# Fitting a minibinder to a Collinsella YjcQ family protein

The landmark of this site is a tyrosine that shares a helix with two nearby arginines, putting an aromatic ring right beside positive charge. It belongs to the target, a YjcQ family protein from Collinsella.

Target sequence: MKRDDMPAVAYRVLRYIDACQKQGVSPDEGQAREAAGVADGYLATVLKALSSDGLVSGISVADYIDGTVGITFREARLTLAGAEYLCENGAMAKARAVAGVGFEAGVSTLVAALARAGGII

The starting binder has 94 residues in three helices: SEYEEALSYFIGVLDEVIAQIAYVKNLISRGEKAGLSGNPYVQKLKSIVGTLEEFVAELEDIIDEVEENPDDEEVLEEANEKVAEIVEKLAALN

Co-folded model of the target and the binder:
């Protein structure tokens, strides 16, 4: 699997939204673009697919006449199917299990604690 | 194959770190918009982003080396060791 194949891009975006959702924080289009790390045209294709398959809600994608795209998050969130997708992705599920044990146990807990202590959330 | 499984795992670790950077940056932006730019907790979050971005750069280099040398067992073995060290450091950030 290549780093910019649709499954990889989808995982990064869904995982970002998941992290925000778990803390009651609204995900931002700018940070979603950074997580995706691909051109807006391809990101728009990924987001349309995720929305069409019912994995996310609250995302609007507009195709403009000049060939550019508009991406707007309006209470973007995972559906239950989106959460199940994160759990069931084979290679990504294995990576999340190993990195999630080390990563979520350390980084996510620390980050949430710092954000609360700072009054950010 | 062993190569494909390892590479898929390395990319999965990279993707996880990238997604977490985006989440932490969202929190930093939220704090700055609330007027907390000088707040020590916002500064600590920025430090965490810096550390995670270093891991991304390392993971990208590791993945590049593996992809450039697909038949080299020593390259793959070294990559496995380097990624394991990064995962340990991620766990130790707590």
């Amino acid at each position: 699997m290549k780093r910019d194949d649709m499954p990889a891009v989808a995982y990064r975006v869904l995982r970002y939204i998941d992290a925000c959702q778990k803390q009651g924080v609204s995900p931002d289009e700018g940070q979603a673009r950074e997580a995706a790390g691909v051109a807006d045209g391809y990101l728009a294709t990924v987001l349309k697919a995720l929305s069409s398959d019912g994995l996310v809600s609250g995302i609007s994608v507009a195709d403009y006449i000049d060939g550019t795209v508009g991406i707007t998050f309006r209470e973007a969130r995972l559906t239950l199917a989106g959460a199940e997708y994160l759990c069931e992705n084979g290679a990504m599920a294995k990576a999340r299990a190993v990195a999630g044990v080390g990563f979520e146990a350390g980084v996510s807990t620390l980050v949430a604690a710092l954000a609360r202590a700072g009054g950010i959330i | 194959s062993e190569y494909e499984e390892a590479l898929s795992y390395f990319i999965g670790v990279l993707d996880e770190v990238i997604a977490q950077i985006a989440y932490v940056k969202n929190l930093i932006s939220r704090g700055e918009k609330a007027g907390l730019s000088g707040n020590p907790y916002v500064q600590k979050l920025k430090s965490i982003v810096g550390t995670l971005e270093e891991f991304v750069a390392e993971l990208e280099d590791i993945i590049d080396e593996v992809e450039e040398n697909p038949d080299d067992e020593e390259v793959l073995e070294e990559a496995n060791e380097k990624v394991a060290e990064i995962v340990e450091k991620l766990a130790a950030l707590n």

All structures and outcomes here are computed predictions, so real binding may differ. Each variant is built from and compared with the best design so far, called the reference.

## N26->L and Y41->E

The predicted binding outcome for N26->L with Y41->E is a gain over the starting design. On helix 1, N26 hydrogen-bonds to target Y16 and the S26 backbone, whereas leucine rests against target Y16, D28 and Q31. On helix 2, position 41 moves from target L114, A117 and G118 to A113 and L114. Leucine plausibly suits the tyrosine ring, but the binder also shifts, and neither mutation can take sole credit. Both carry forward.

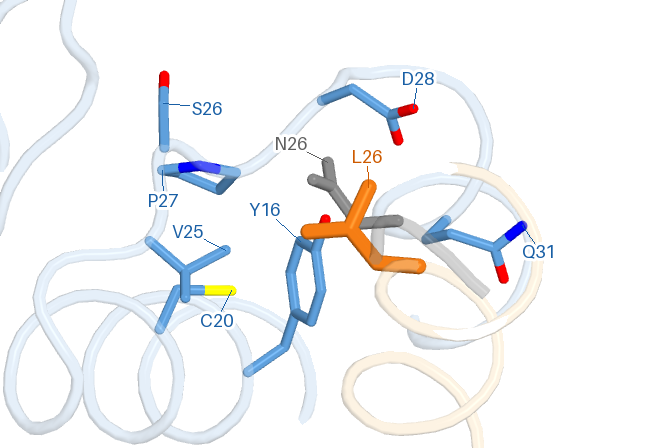
N26->L near target Y16, S26 and Q31, with the old side chain gray, the new one orange and target residues blue. Each close-up shows one of several predicted models, with close polar atoms joined by dashes; the text follows the consensus of the predictions, so the two can differ.

## Q20->E and E41->Y

In predicted binding, Q20->E with E41->Y is a step backward. The restored tyrosine adds target L110 to its contacts, while position 20 on helix 1 stays against target F103. Holding a charge against that nonpolar ring may be costly, though the reversion could also contribute.

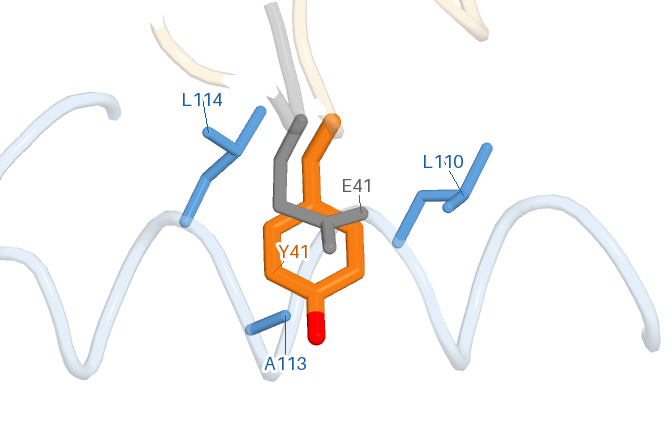
E41->Y beside target L110, A113 and L114.

## D15->M

The modelled outcome of D15->M for target engagement is an improvement. On helix 1, D15 forms a salt bridge with target R12. Methionine gives that up, stays against target Y11 and R12, and also reaches R3 and A8. Broader nonpolar contact seems to outweigh the charge pair, and this becomes the reference.

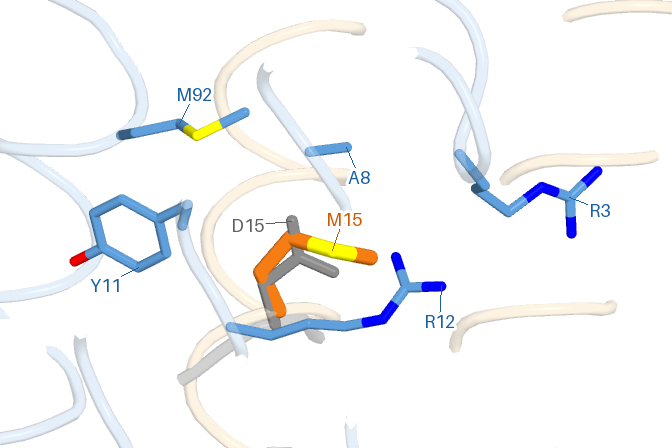
D15->M among target R3, A8, Y11 and R12.

## E5->N

E5->N is expected to leave the complex about as stable as before. Either side chain, early in helix 1, only grazes target A91, so there is probably little to gain or lose. E5 stays.

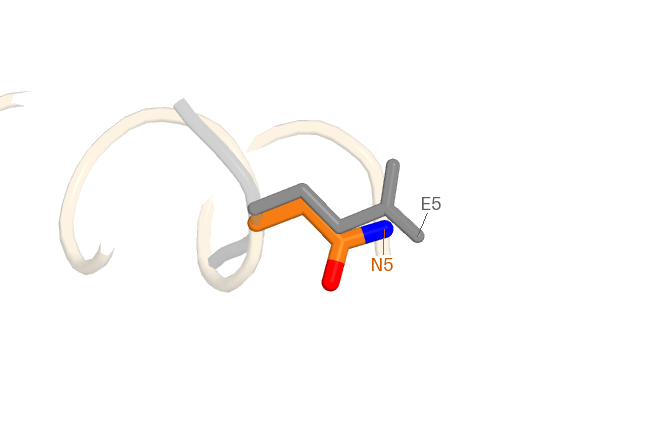
E5->N, with no target residue near enough to draw.

## R30->I

Against the reference, R30->I is a large predicted loss. Late in helix 1, arginine hydrogen-bonds to the backbone of target S26 and leans on I120. Isoleucine keeps the I120 contact, but its side chain cannot donate a hydrogen bond, which likely matters. Binder E67 also loses its salt bridge to target R3.

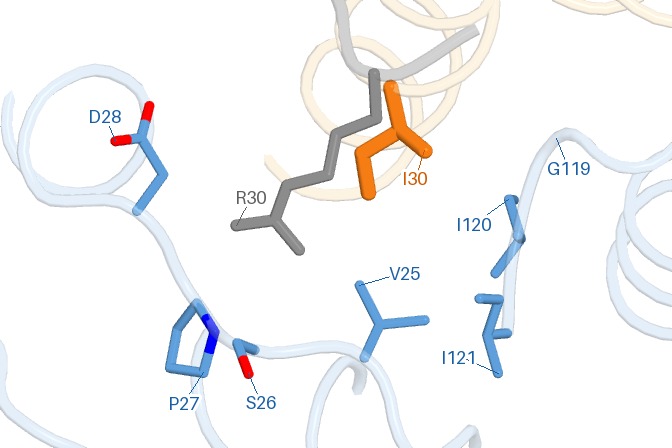
R30->I near target S26 and I120.

## M15->F and L90->I

For computed binding, M15->F with L90->I is neither a gain nor a loss. Phenylalanine keeps methionine's partners and adds target M92, while position 90 on helix 3 touches target A99 either way. Binder I11 and L14 lose contact with the target's N-terminus, perhaps cancelling any benefit. Neither mutation is kept.

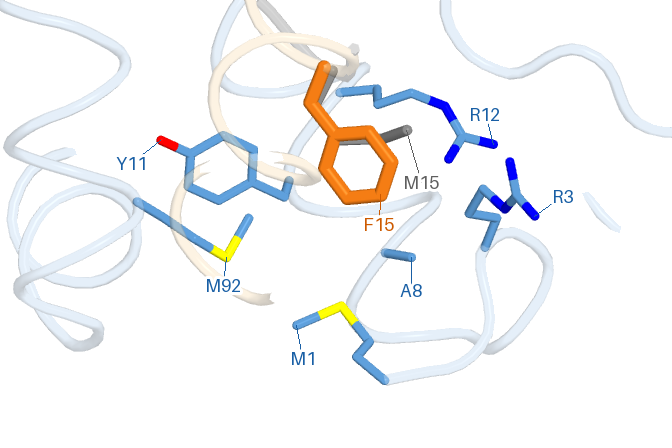
M15->F with target Y11, R12 and M92.

## A22->H and G31->M

The expected outcome of A22->H with G31->M is a large loss of engagement. On helix 1, A22 nestles against target Y16, Q31 and A35, but histidine only brushes E34 and A35, and the binder shifts. Binder M31 finds no lasting partner. The rigid ring may fit poorly, though the pair does not isolate it.

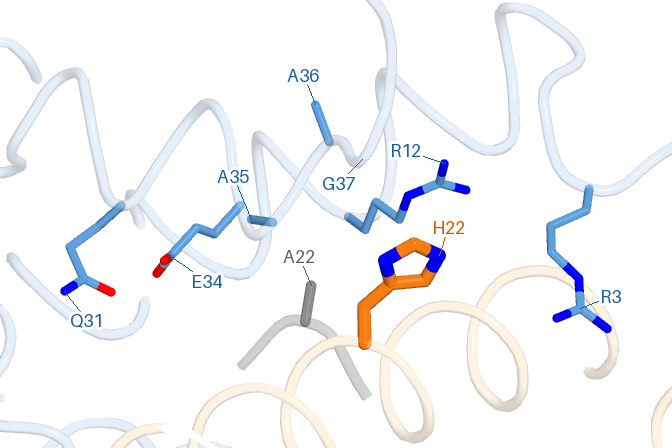
A22->H near target Q31, E34 and A35.

## E16->Y and L36->I

E16->Y with L36->I is predicted to destabilize the complex greatly. On helix 1, E16 forms a salt bridge with target R15 and touches A99 and G100. Tyrosine lies against target R15 and F103 with no charge to offer. Binder loop position 36 hardly meets the target in either form, so losing the glutamate is the likelier cause.

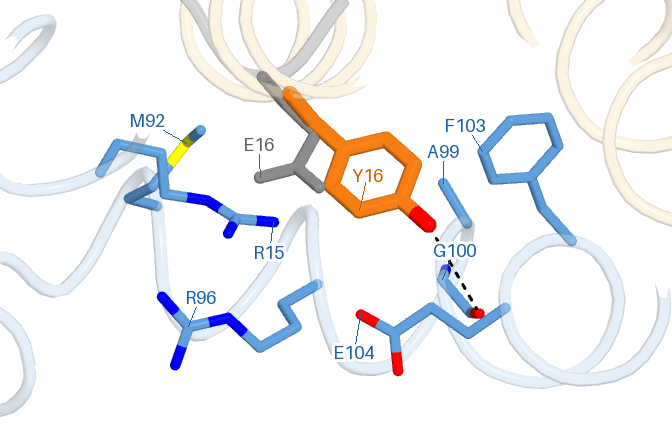
E16->Y among target R15, A99, G100 and F103.

## A19->D and Q20->Y

The computed binding outcome for A19->D with Q20->Y is a large loss. In the reference, binder A19 sits against target R12, R15 and Y16, and Q20 hydrogen-bonds to the backbone of target A99. The variant cannot be placed reliably, so it has no contacts to interpret. Crowding in the middle of helix 1 is one possibility.

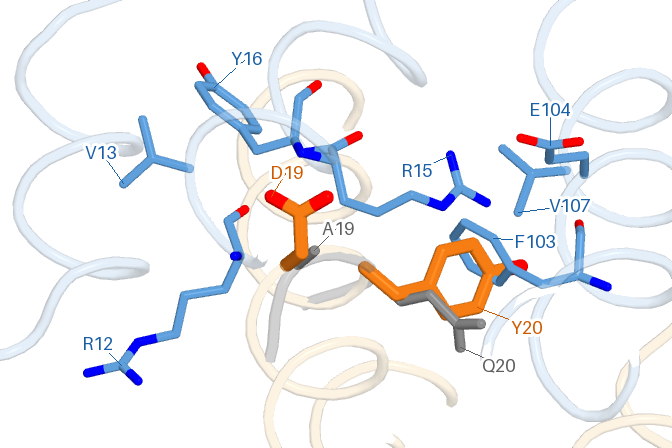
A19->D and Q20->Y overlaid on the reference pose, near target R12, R15 and F103.

## I11->Y

In modelled binding, I11->Y is a step back. The tyrosine on helix 1 adds target K2 to the existing M1 and R3 contacts. On helix 2, however, I63 and D64 lose hold of target R3, which pairs with binder E60 instead. The bulkier ring may disturb the arrangement around that arginine.

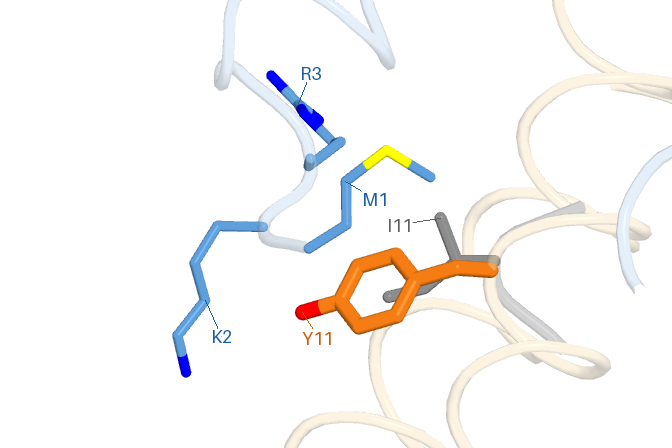
I11->Y beside target M1, K2 and R3.

## G12->F and M15->S

G12->F with M15->S improves predicted engagement of the target. On helix 1, G12 scarcely reaches target M92 and A95, whereas phenylalanine settles among target M1, P7, Y11, A91 and M92. Serine at 15 keeps target Y11 and R12 but releases R3 and A8. The ring probably fills a vacant nonpolar hollow, with serine perhaps making room, though their effects cannot be separated. Both enter the reference.

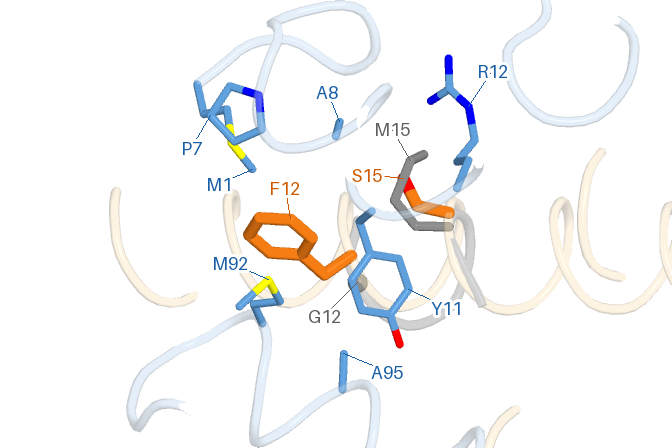
G12->F and M15->S among target P7, Y11, R12 and M92.

## Y9->P and S15->F

Y9->P with S15->F sharply destabilizes the modelled complex. Y9 lies against target K94, A95 and V98, and proline holds none of them. F15 reaches target R3 and A8 as well as Y11 and R12, and the binder shifts. Since F15 is tolerated in an earlier variant, I suspect the proline, which can also distort helix 1, although F15 might now crowd binder F12.

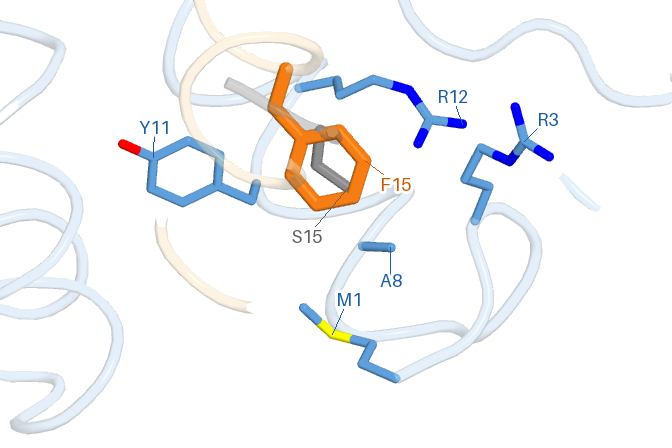
S15->F near target R3, A8, Y11 and R12.

## I11->M and A22->M

Compared with the reference, I11->M with A22->M is a wash in predicted binding. M11 keeps the same N-terminal partners. M22 retains target Y16 and A35 and trades Q31 for R12 and A36, suggesting that a flexible chain can find room here. The reference stands.

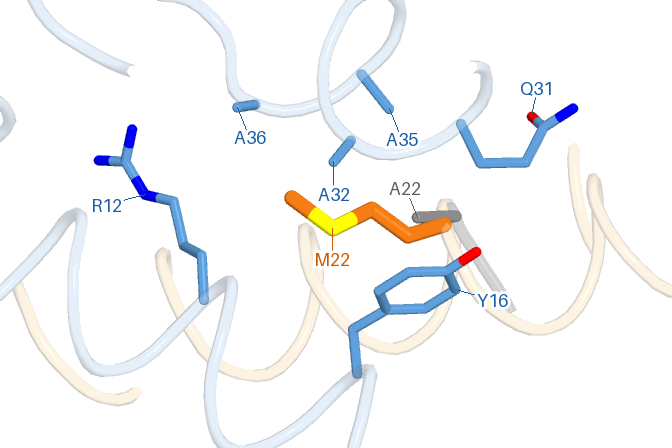
A22->M among target R12, Y16, A35 and A36.

## L27->F

In expected binding, L27->F neither gains nor loses. Both residues reach from helix 1 to target V25 and V111, so leucine apparently covers this nonpolar patch well enough, and it stays.

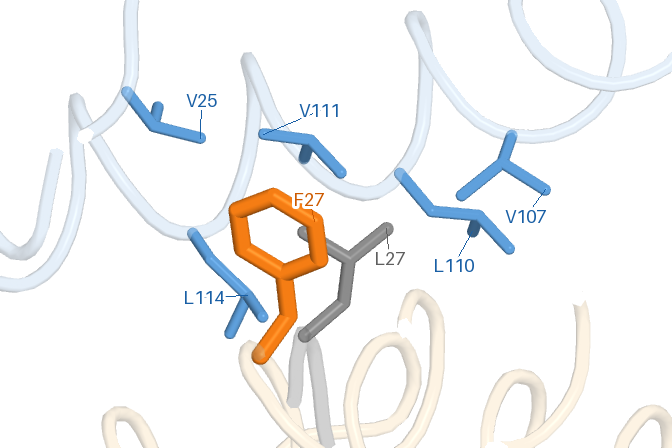
L27->F beside target V25 and V111.

## L36->I and E60->G

The computed outcome of L36->I with E60->G is essentially no change in engagement. Either loop residue touches target A113 and L114, and position 60 on helix 2 remains at the fringe of target R3. Those contacts are unchanged, and neither mutation carries forward.

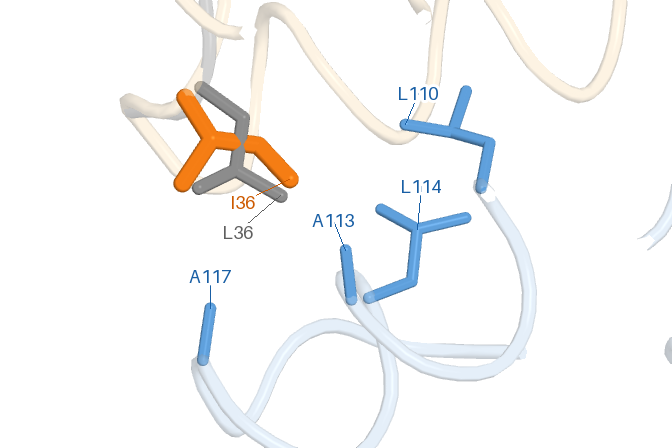
L36->I near target A113 and L114.

## I18->Y

I18->Y leaves the predicted stability of the complex about the same. On helix 1, tyrosine keeps target R12 but loses A35. Hydrogen bonds appear elsewhere while binder E67 loses its salt bridge to target K2, possibly an even trade. I18 stays.

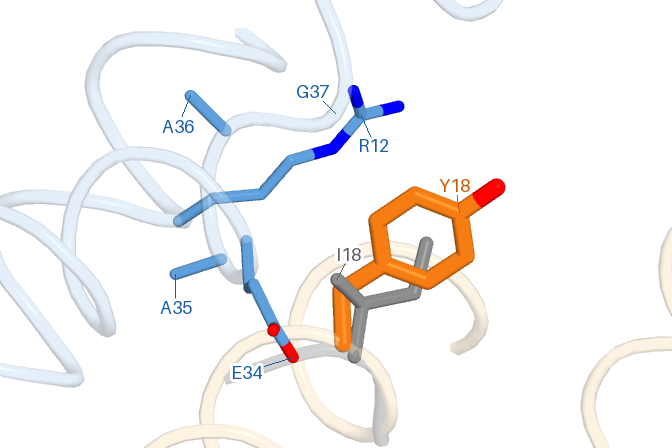
I18->Y near target R12 and A35.

## A19->Q and Q20->M

The modelled binding outcome for A19->Q with Q20->M is a heavy loss. Q19 still touches target R12 and R15, but M20 loses the hydrogen bond to target A99 and moves from F103 to E104 and V107. The binder shifts, pulling its Y9 away from its usual partners. Extra bulk at 19, the missing bond, or both could be responsible.

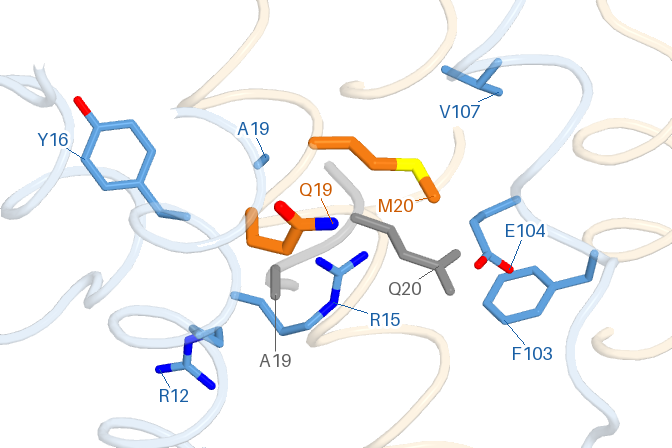
A19->Q and Q20->M among target R12, R15, F103 and V107.

## A22->G

For predicted binding, A22->G is neither better nor worse. Glycine only skims target Y16, Q31, E34 and A35, suggesting that the closer fit of alanine's methyl group contributes little. The reference keeps A22.

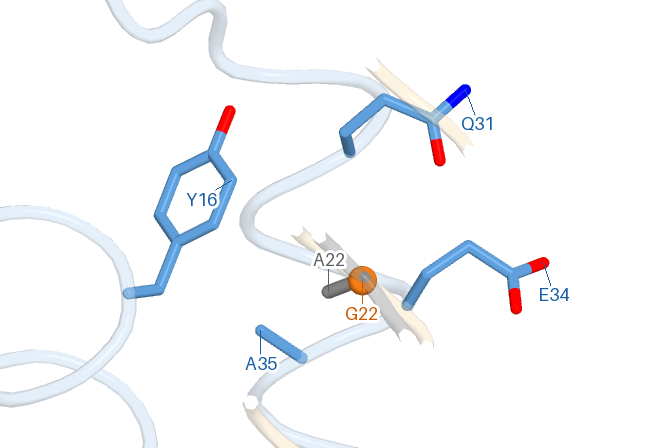
A22->G near target Y16, Q31, E34 and A35.

## Q20->S and I48->T

The expected outcome of Q20->S with I48->T is weaker engagement. Serine still touches target F103, but bonds to the backbone of V101 instead of A99. On helix 2, threonine loses isoleucine's faint contact with target V107. Binder V24 and L45 also part from target F103 and V107 respectively, so looser nonpolar packing may explain the loss.

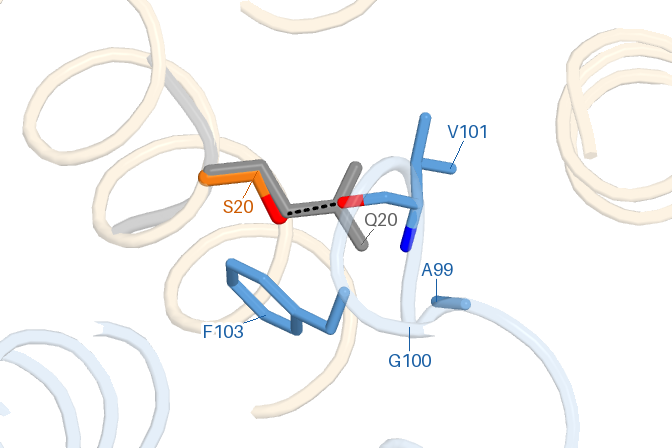
Q20->S beside target A99, V101 and F103.

## What this target wants from a binder

The best design carries G12->F, D15->S (by way of methionine), N26->L and Y41->E. It is predicted to bind far better than the start, with a confidently modelled interface.

Final sequence: SEYEEALSYFIFVLSEVIAQIAYVKLLISRGEKAGLSGNPEVQKLKSIVGTLEEFVAELEDIIDEVEENPDDEEVLEEANEKVAEIVEKLAALN

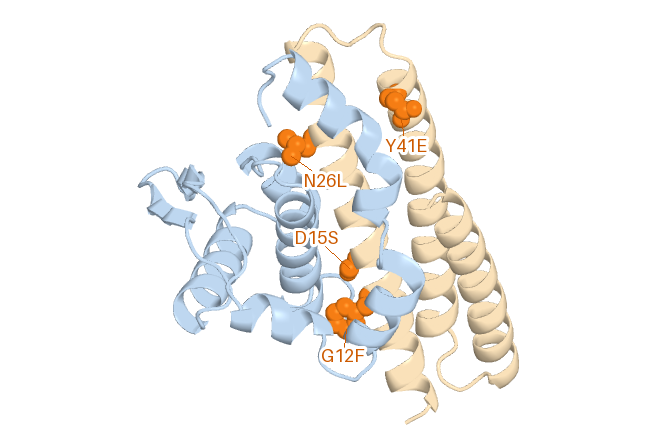
The whole final complex, with the target pale blue, the binder pale orange and side chains that differ from the start as orange spheres.

The predictions favor an interface carried by binder helix 1. At one end, aromatic Y9 lies against target A95 and V98, and F12 sits beside target Y11 and M92. The middle pairs acidic E16 with target R15, keeps position 19 small, and offers Q20 to the backbone of target A99. Farther along, nonpolar L26 meets target Y16, R30 bonds to the backbone of target S26, and E41 contributes from helix 2. Of these preferences, only R30 is tested alone; the others are inferred from paired mutations.

Binder position 15 needs no negative charge, and positions 5, 18 and 27 tolerate the substitutions tried. The predictions argue against isoleucine at 30 and tyrosine at 11. With less certainty about the cause, they also disfavor proline at 9, tyrosine at 16, larger residues at 19, replacing Q20, and histidine at 22, where glycine and methionine are tolerated.